Student: A histidine on a helix sits at the heart of this site on RelE, an addiction module toxin from Actinomycetaceae. The binder is a nanobody, numbered sequentially rather than by an antibody scheme.

Target: MWIFQFHETGCKAVFKKFAPQQALLEDAITHALNAQLETDFVKTKLASRRTFEGLKVYECRVNTGKLPALRVAFTVRDRTVTVVYLSNHIQKSDFTHEIEAFLK

Starting binder: EVQLQASGGGLVQPGGSLRLSCAASGIVSRIMIMSWYRQAPGKQREVVATIMRGGTTQYQDSVEGRFTISRDMAKNTVYLQMNSLKPEDTAVYFCNALTQGDDVTFYWGQGTQVTVSS

How do they meet?

Tutor: Binder Ile33, Leu98 and Phe106 surround that histidine, target His31, while the CDR3 backbone pairs with a target strand at Arg61 and Asn63. All structures and binding effects here are computed, not measured. Each design is compared with the best so far, the template.

Student: Binder Asp103 forms a salt bridge with target Arg61, and Phe106 rests against target Ala28, His31, Val62 and Thr64. Does D103E+F106L improve binding?

Tutor: No, predicted binding is far worse, and no reliable complex emerges. Leucine may underfill the ring's space, or the longer glutamate may misplace the charge.

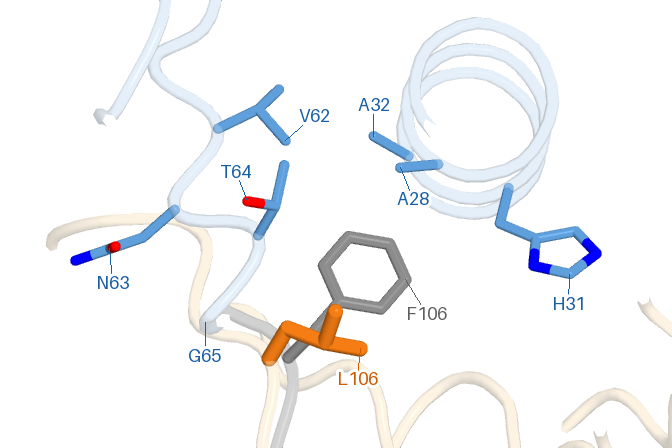
F106L, overlaid on the template's pose near target Ala28, His31 and Thr64, with the old side chain gray, the new orange and target residues blue. The close-ups each come from a single predicted structure, whose polar contacts are dashed; a bond that most other predictions lack is treated as absent in the text.

Student: Binder Gly54 grazes target Glu38, Leu98 contacts target His31, and Asp102 has no steady partner. Is binding worse or better with G54R+L98V+D102N?

Tutor: Much better, the predictions say, and this becomes the template. In CDR2, Arg54 hydrogen-bonds to target Glu38 and forms a salt bridge with target Asp40. Asn102 pairs backbones with target Arg61, while Val98 only brushes the helix. A positive charge beside two acids plausibly helps, though no substitution is isolated.

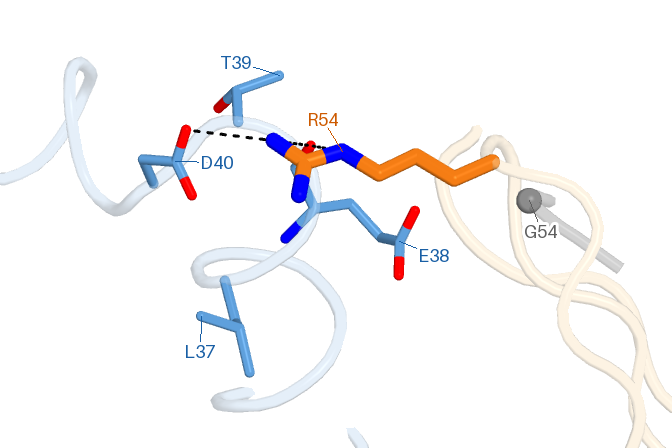
G54R beside target Glu38 and Asp40.

Student: Besides that arginine's contacts, binder Thr50 touches target His31, and Gly101's backbone bonds to target Gln36. Does T50V+R54Q+G101S bind less or more avidly than the template?

Tutor: Far less avidly in the model, with no dependable placement. Glutamine cannot keep the salt bridge, and serine may restrict a CDR3 bend that glycine allows.

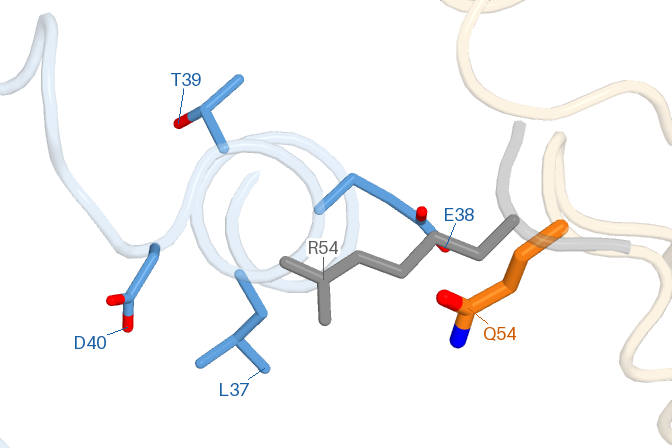
R54Q beside target Glu38 and Asp40.

Student: Binder Ser35 hydrogen-bonds to target His31, and Arg54 holds the acidic patch. What does S35N+R54K do to predicted binding?

Tutor: Decline. Asn35 keeps the histidine bond, but Lys54 loses the salt bridge to target Asp40 and the side-chain bond to target Glu38's backbone. Charge alone seems insufficient, perhaps because arginine's broad tip can bridge more partners.

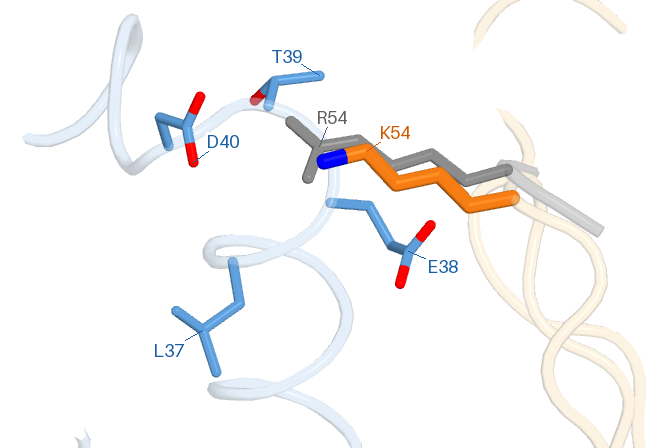
R54K near target Glu38 and Asp40.

Student: Binder Gln100 bonds to target Gln36 and Thr39, Asp103 pairs with target Arg61, and Val104 nestles against target Ala32, Gln36 and Cys60. If built, would Q100Y+D103Q+V104F beat the template?

Tutor: Probably not; it is predicted to fall far short and finds no convincing fit. Two new rings may crowd the place where CDR3 meets helix and strand.

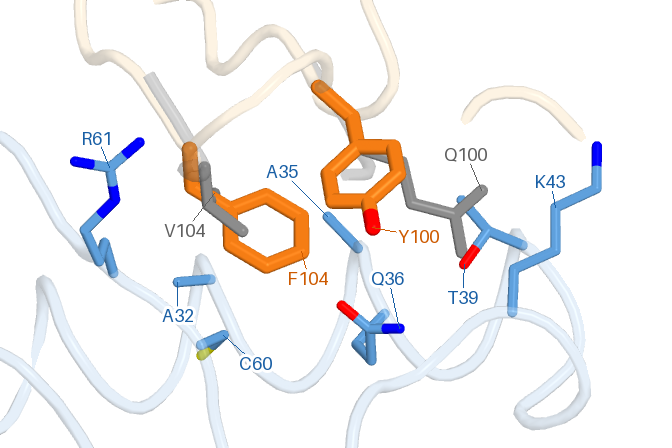
V104F and Q100Y among target Ala32, Gln36, Thr39 and Cys60.

Student: Binder Asn96 just reaches target His31, while Asn102 and Asp103 engage target Arg61. Should I prioritize N96M+N102P+D103T?

Tutor: Yes, predicted binding rises, making this the template. Met96 lies against target His31, Pro102 keeps the backbone bond, and Thr103 touches target Arg61 without a salt bridge. Binder Tyr37 also gains a bond to target Asp27. Fuller packing and a stiffer loop could outweigh the lost charge pair.

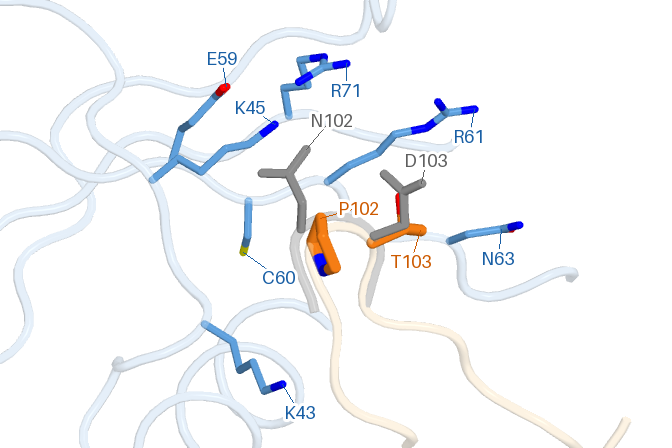
N102P and D103T near target Cys60, Arg61 and Asn63.

Student: Binder Arg54 now bridges both target acids, Pro102 bonds to target Arg61, and Phe106 covers target Ala28, His31 and Thr64. Does R54K+P102A+F106M bind better?

Tutor: No, computed binding drops sharply. Lys54 makes no salt bridges, Ala102 loses the backbone bond, and Met106 misses target His31. Weakening three anchors together probably adds up.

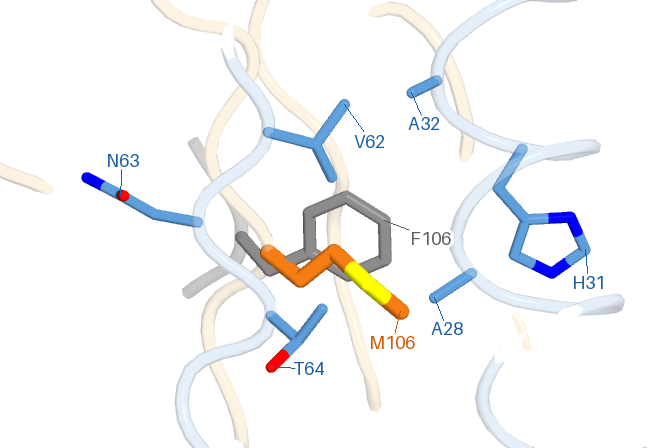
F106M beside target Ala28, His31 and Thr64.

Student: Binder Ser35 and Val98 meet target His31, and Thr105 skims target Asn63. Is S35N+V98Y+T105Y worse or better?

Tutor: Much worse, by prediction, with no trustworthy arrangement to inspect. Tyrosine at 98 may be too large for the space against the helix.

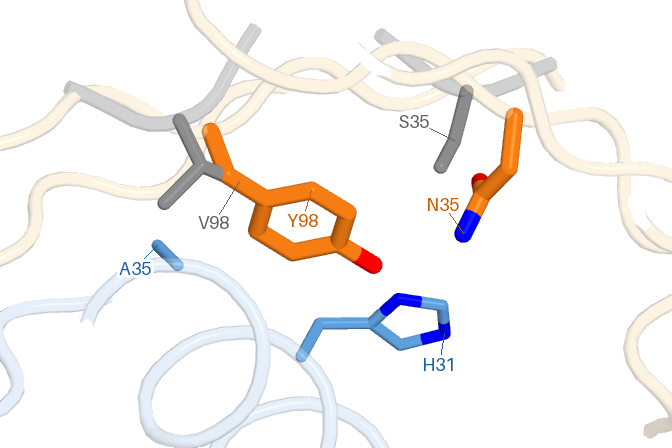
V98Y and S35N near target His31 and Ala35.

Student: Binder Val104 and Phe106 pair with the target strand while their side chains face the helix, at target Ala32 and Ala28 respectively. Does V104F+F106W bind less or more avidly?

Tutor: Far less avidly, according to the model, which cannot settle on a complex. Enlarging both side chains may push the paired backbones apart.

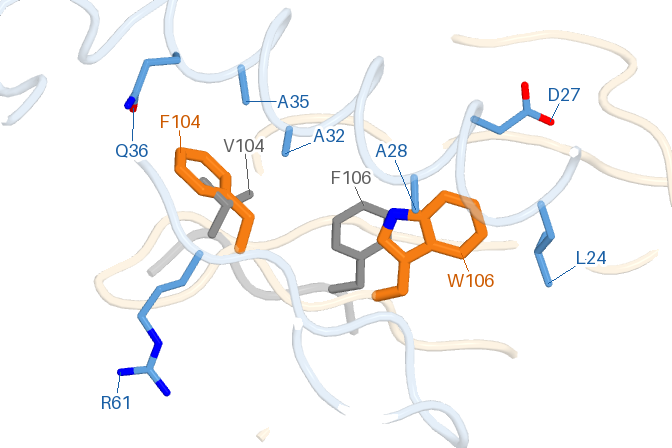
V104F and F106W near target Ala28, Ala32 and Gln36.

Student: Binder Arg54 grips target Glu38 and Asp40, and Phe106 leans on target His31. A verdict on R54L+F106L?

Tutor: Decline, and a large one as computed. Leu54 scarcely reaches target Glu38. Leu106 keeps the strand pairing but loses the histidine, as methionine does. Leucine apparently replaces neither the charge nor the ring.

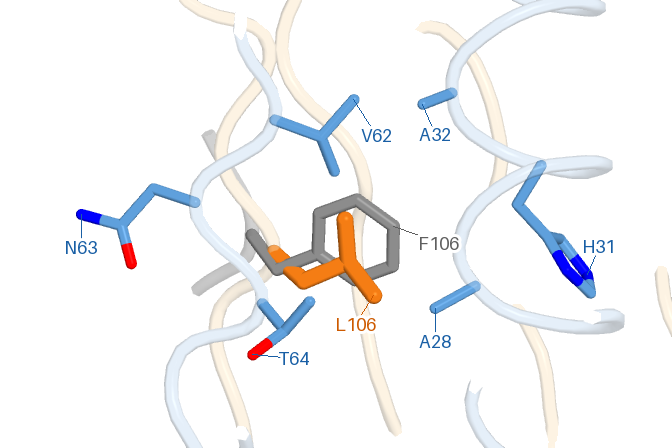
F106L near target Ala28, His31 and Asn63.

Student: Binder Arg53 and Arg54 both bond to target Glu38, and Gly101 to target Gln36. Would R53K+R54L+G101S beat the template?

Tutor: Probably not; it is expected to fall well short, and its placement is uncertain. Losing Arg54's polar network is a likely contributor.

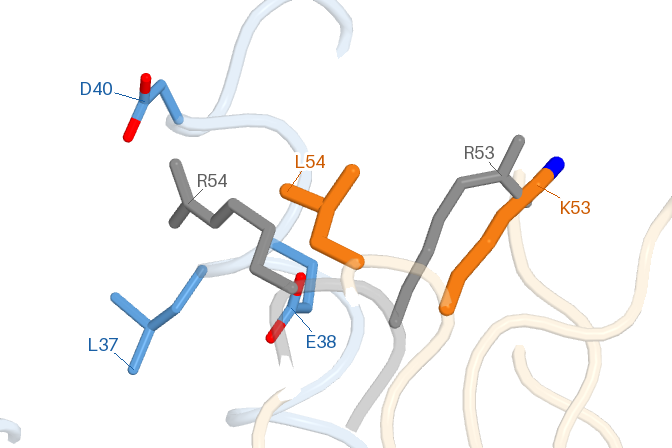
R54L and R53K beside target Leu37, Glu38 and Asp40.

Student: Binder Met32 lies over target Ala35, Glu38 and Thr39, Ser35 bonds to target His31, and Arg54 meets the acids. Is M32W+S35Y+R54N a priority?

Tutor: No, predicted binding falls steeply, without a credible complex. Two bulky rings may collide with the helix, while asparagine lacks arginine's reach and charge.

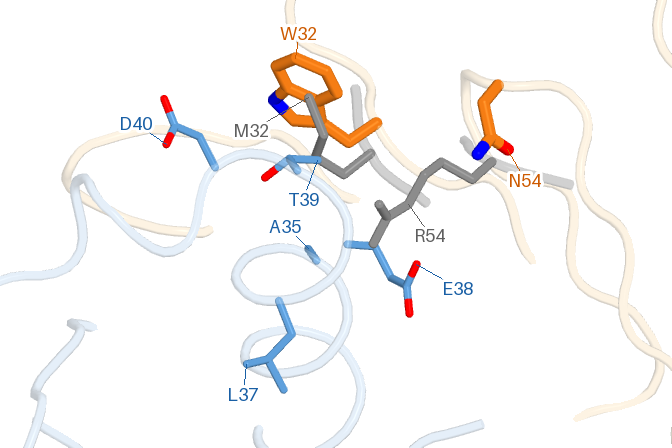
M32W and R54N near target Ala35, Glu38 and Asp40.

Student: Binder Arg53's backbone bonds to target Glu38, Val98 touches target His31, and Val104 touches target Ala32 and Gln36. Does R53Y+V98A+V104A help?

Tutor: No, modelled binding is far weaker, and no clear fit appears. The alanines may leave gaps against the helix, though the tyrosine could also matter.

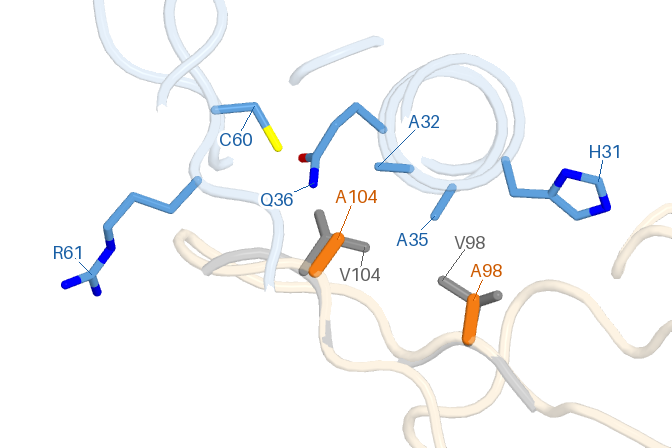
V104A and V98A facing target His31, Ala32 and Gln36.

Student: Binder Arg54 pairs with the acids, and Pro102 with target Arg61's backbone. Worse or better with R54Y+P102R?

Tutor: Much worse, as predicted. Tyr54 touches target Glu38 without polar bonds, Arg102 loses the strand pairing, and binder Gln100 lets go of target Gln36. Arginine may also be unwelcome near the positive target Lys45 and Arg61.

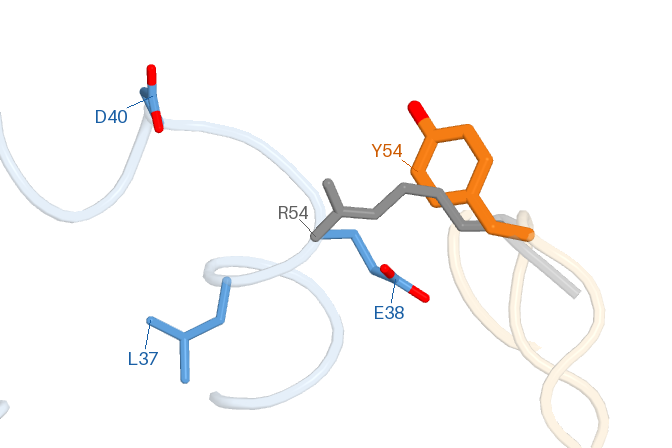
R54Y beside target Leu37, Glu38 and Asp40.

Student: Binder Arg53 bonds to target Glu38, Gln100 to target Ala35, Gln36 and Thr39, and Phe106 flanks target His31. Is R53S+Q100D+F106R less or more avid?

Tutor: Far less avid in the calculation, with its position unresolved. Burying a charge where the ring sits is probably costly, and aspartate cannot donate hydrogen bonds as glutamine's side chain does.

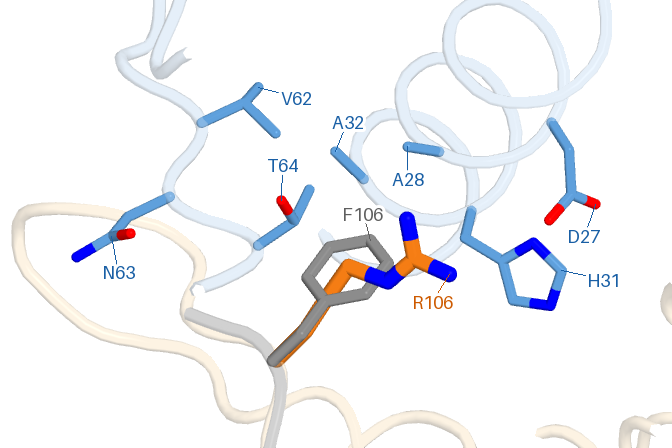
F106R overlaid on the template's pose near target Ala28, His31 and Val62.

Student: Binder Thr50 hydrogen-bonds to target His31, and Thr103 rests on target Arg61. A verdict on T50S+T103D?

Tutor: Improvement, in predicted binding, so this becomes the template. Ser50 keeps the bond, and Asp103 touches target Arg61 without regaining its salt bridge. Binder Thr105 picks up target Asn63, while binder Gln100 loses one hydrogen bond. These small shifts don't explain the gain.

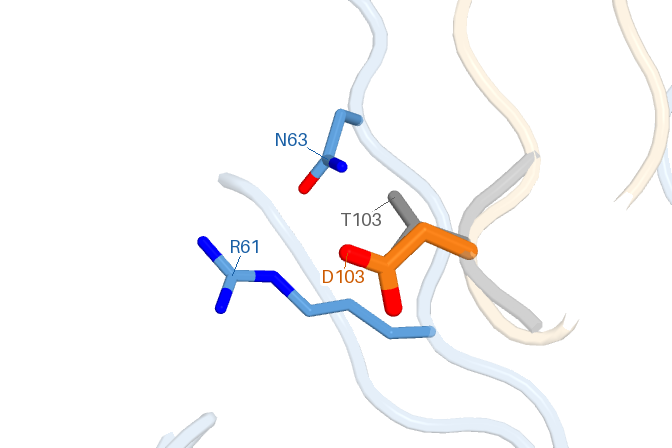
T103D beside target Arg61 and Asn63.

Student: Binder Ile33 spans target His31, Asn34 and Ala35, and Ser50 bonds to that histidine. Would I33T+S50P beat the template?

Tutor: Probably not; the prediction puts it far behind, with no reliable docking. Threonine offers less nonpolar surface, and proline removes the hydroxyl and may distort the binder's strand.

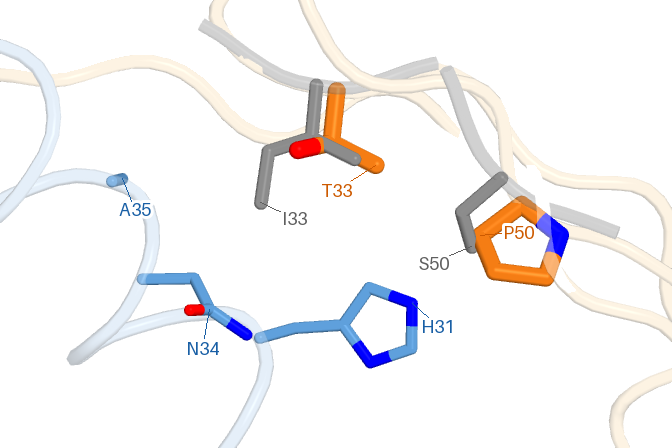
I33T and S50P near target His31, Asn34 and Ala35.

Student: Binder Ile33 covers that same helical stretch, Arg54 pairs with target Asp40, and Val104 meets target Ala32 and Gln36. Should I prioritize I33S+R54T+V104Y?

Tutor: No, expected binding falls greatly. Tyr104 does fit, keeping the strand pairing and bonding to target Gln36, so a ring there need not clash. But Ser33 hardly contacts the helix and Thr54 has no salt bridge, which may account for the loss.

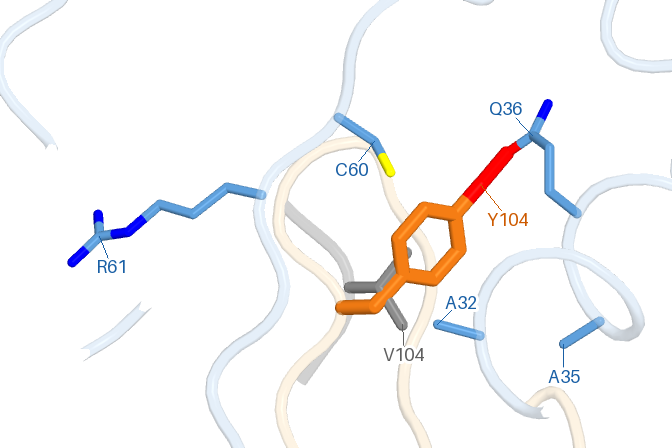
V104Y among target Ala32, Gln36 and Cys60.

Student: Binder Ser50 bonds to target His31, Val98 touches target His31 and Ala35, and Gly101 now lacks a steady partner. Does S50D+V98K+G101L bind better?

Tutor: No, it is predicted to bind far worse and has no well-defined pose. Two charges buried around the histidine would likely pay dearly for shedding water.

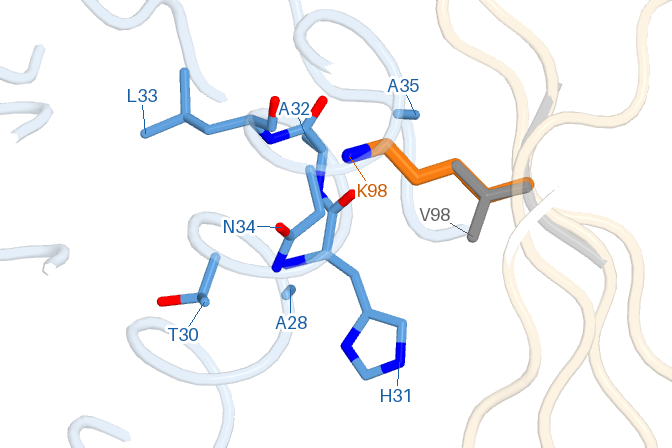
V98K overlaid on the template's pose near target His31, Ala32 and Ala35.

Student: Which design comes out best overall?

Tutor: The one carrying T50S+G54R+N96M+L98V+D102P, with Asp103 back as it starts. It is predicted to bind far better than the starting binder, through a confidently modelled interface.

Final binder: EVQLQASGGGLVQPGGSLRLSCAASGIVSRIMIMSWYRQAPGKQREVVASIMRRGTTQYQDSVEGRFTISRDMAKNTVYLQMNSLKPEDTAVYFCMAVTQGPDVTFYWGQGTQVTVSS

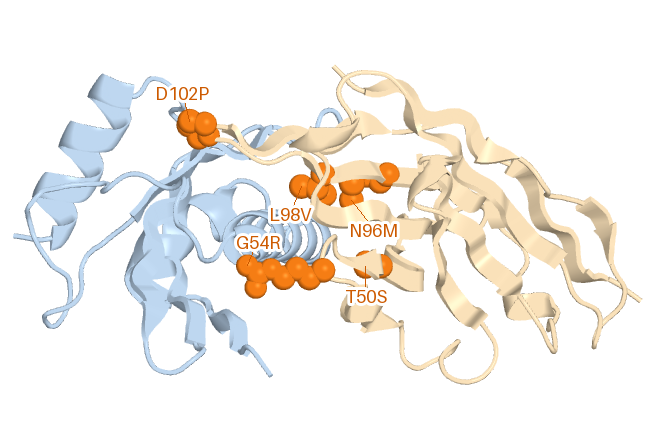
The whole final complex, with the target pale blue, the binder pale orange and side chains that differ from the start as orange spheres.

Student: What does this target want from a binder?

Tutor: Since the substitutions come in groups, single-position preferences are inferences. The predictions favor enclosing target His31 with nonpolar side chains, binder Ile33, Met96, Val98 and aromatic Phe106, plus small hydroxyls at binder 35 and 50. They favor arginine at binder 54, facing target Glu38 and Asp40; every design replacing it fares worse, even with lysine.

They also favor a CDR3 backbone paired with target Arg61 and Asn63, with valine at binder 104, glycine at 101, and binder Gln100 bonding to target Gln36 and Thr39. A salt bridge from binder 103 appears dispensable. They disfavor new charges or bulky rings crowding the histidine, trimming binder Ile33 or the two CDR3 valines, and replacing binder Phe106.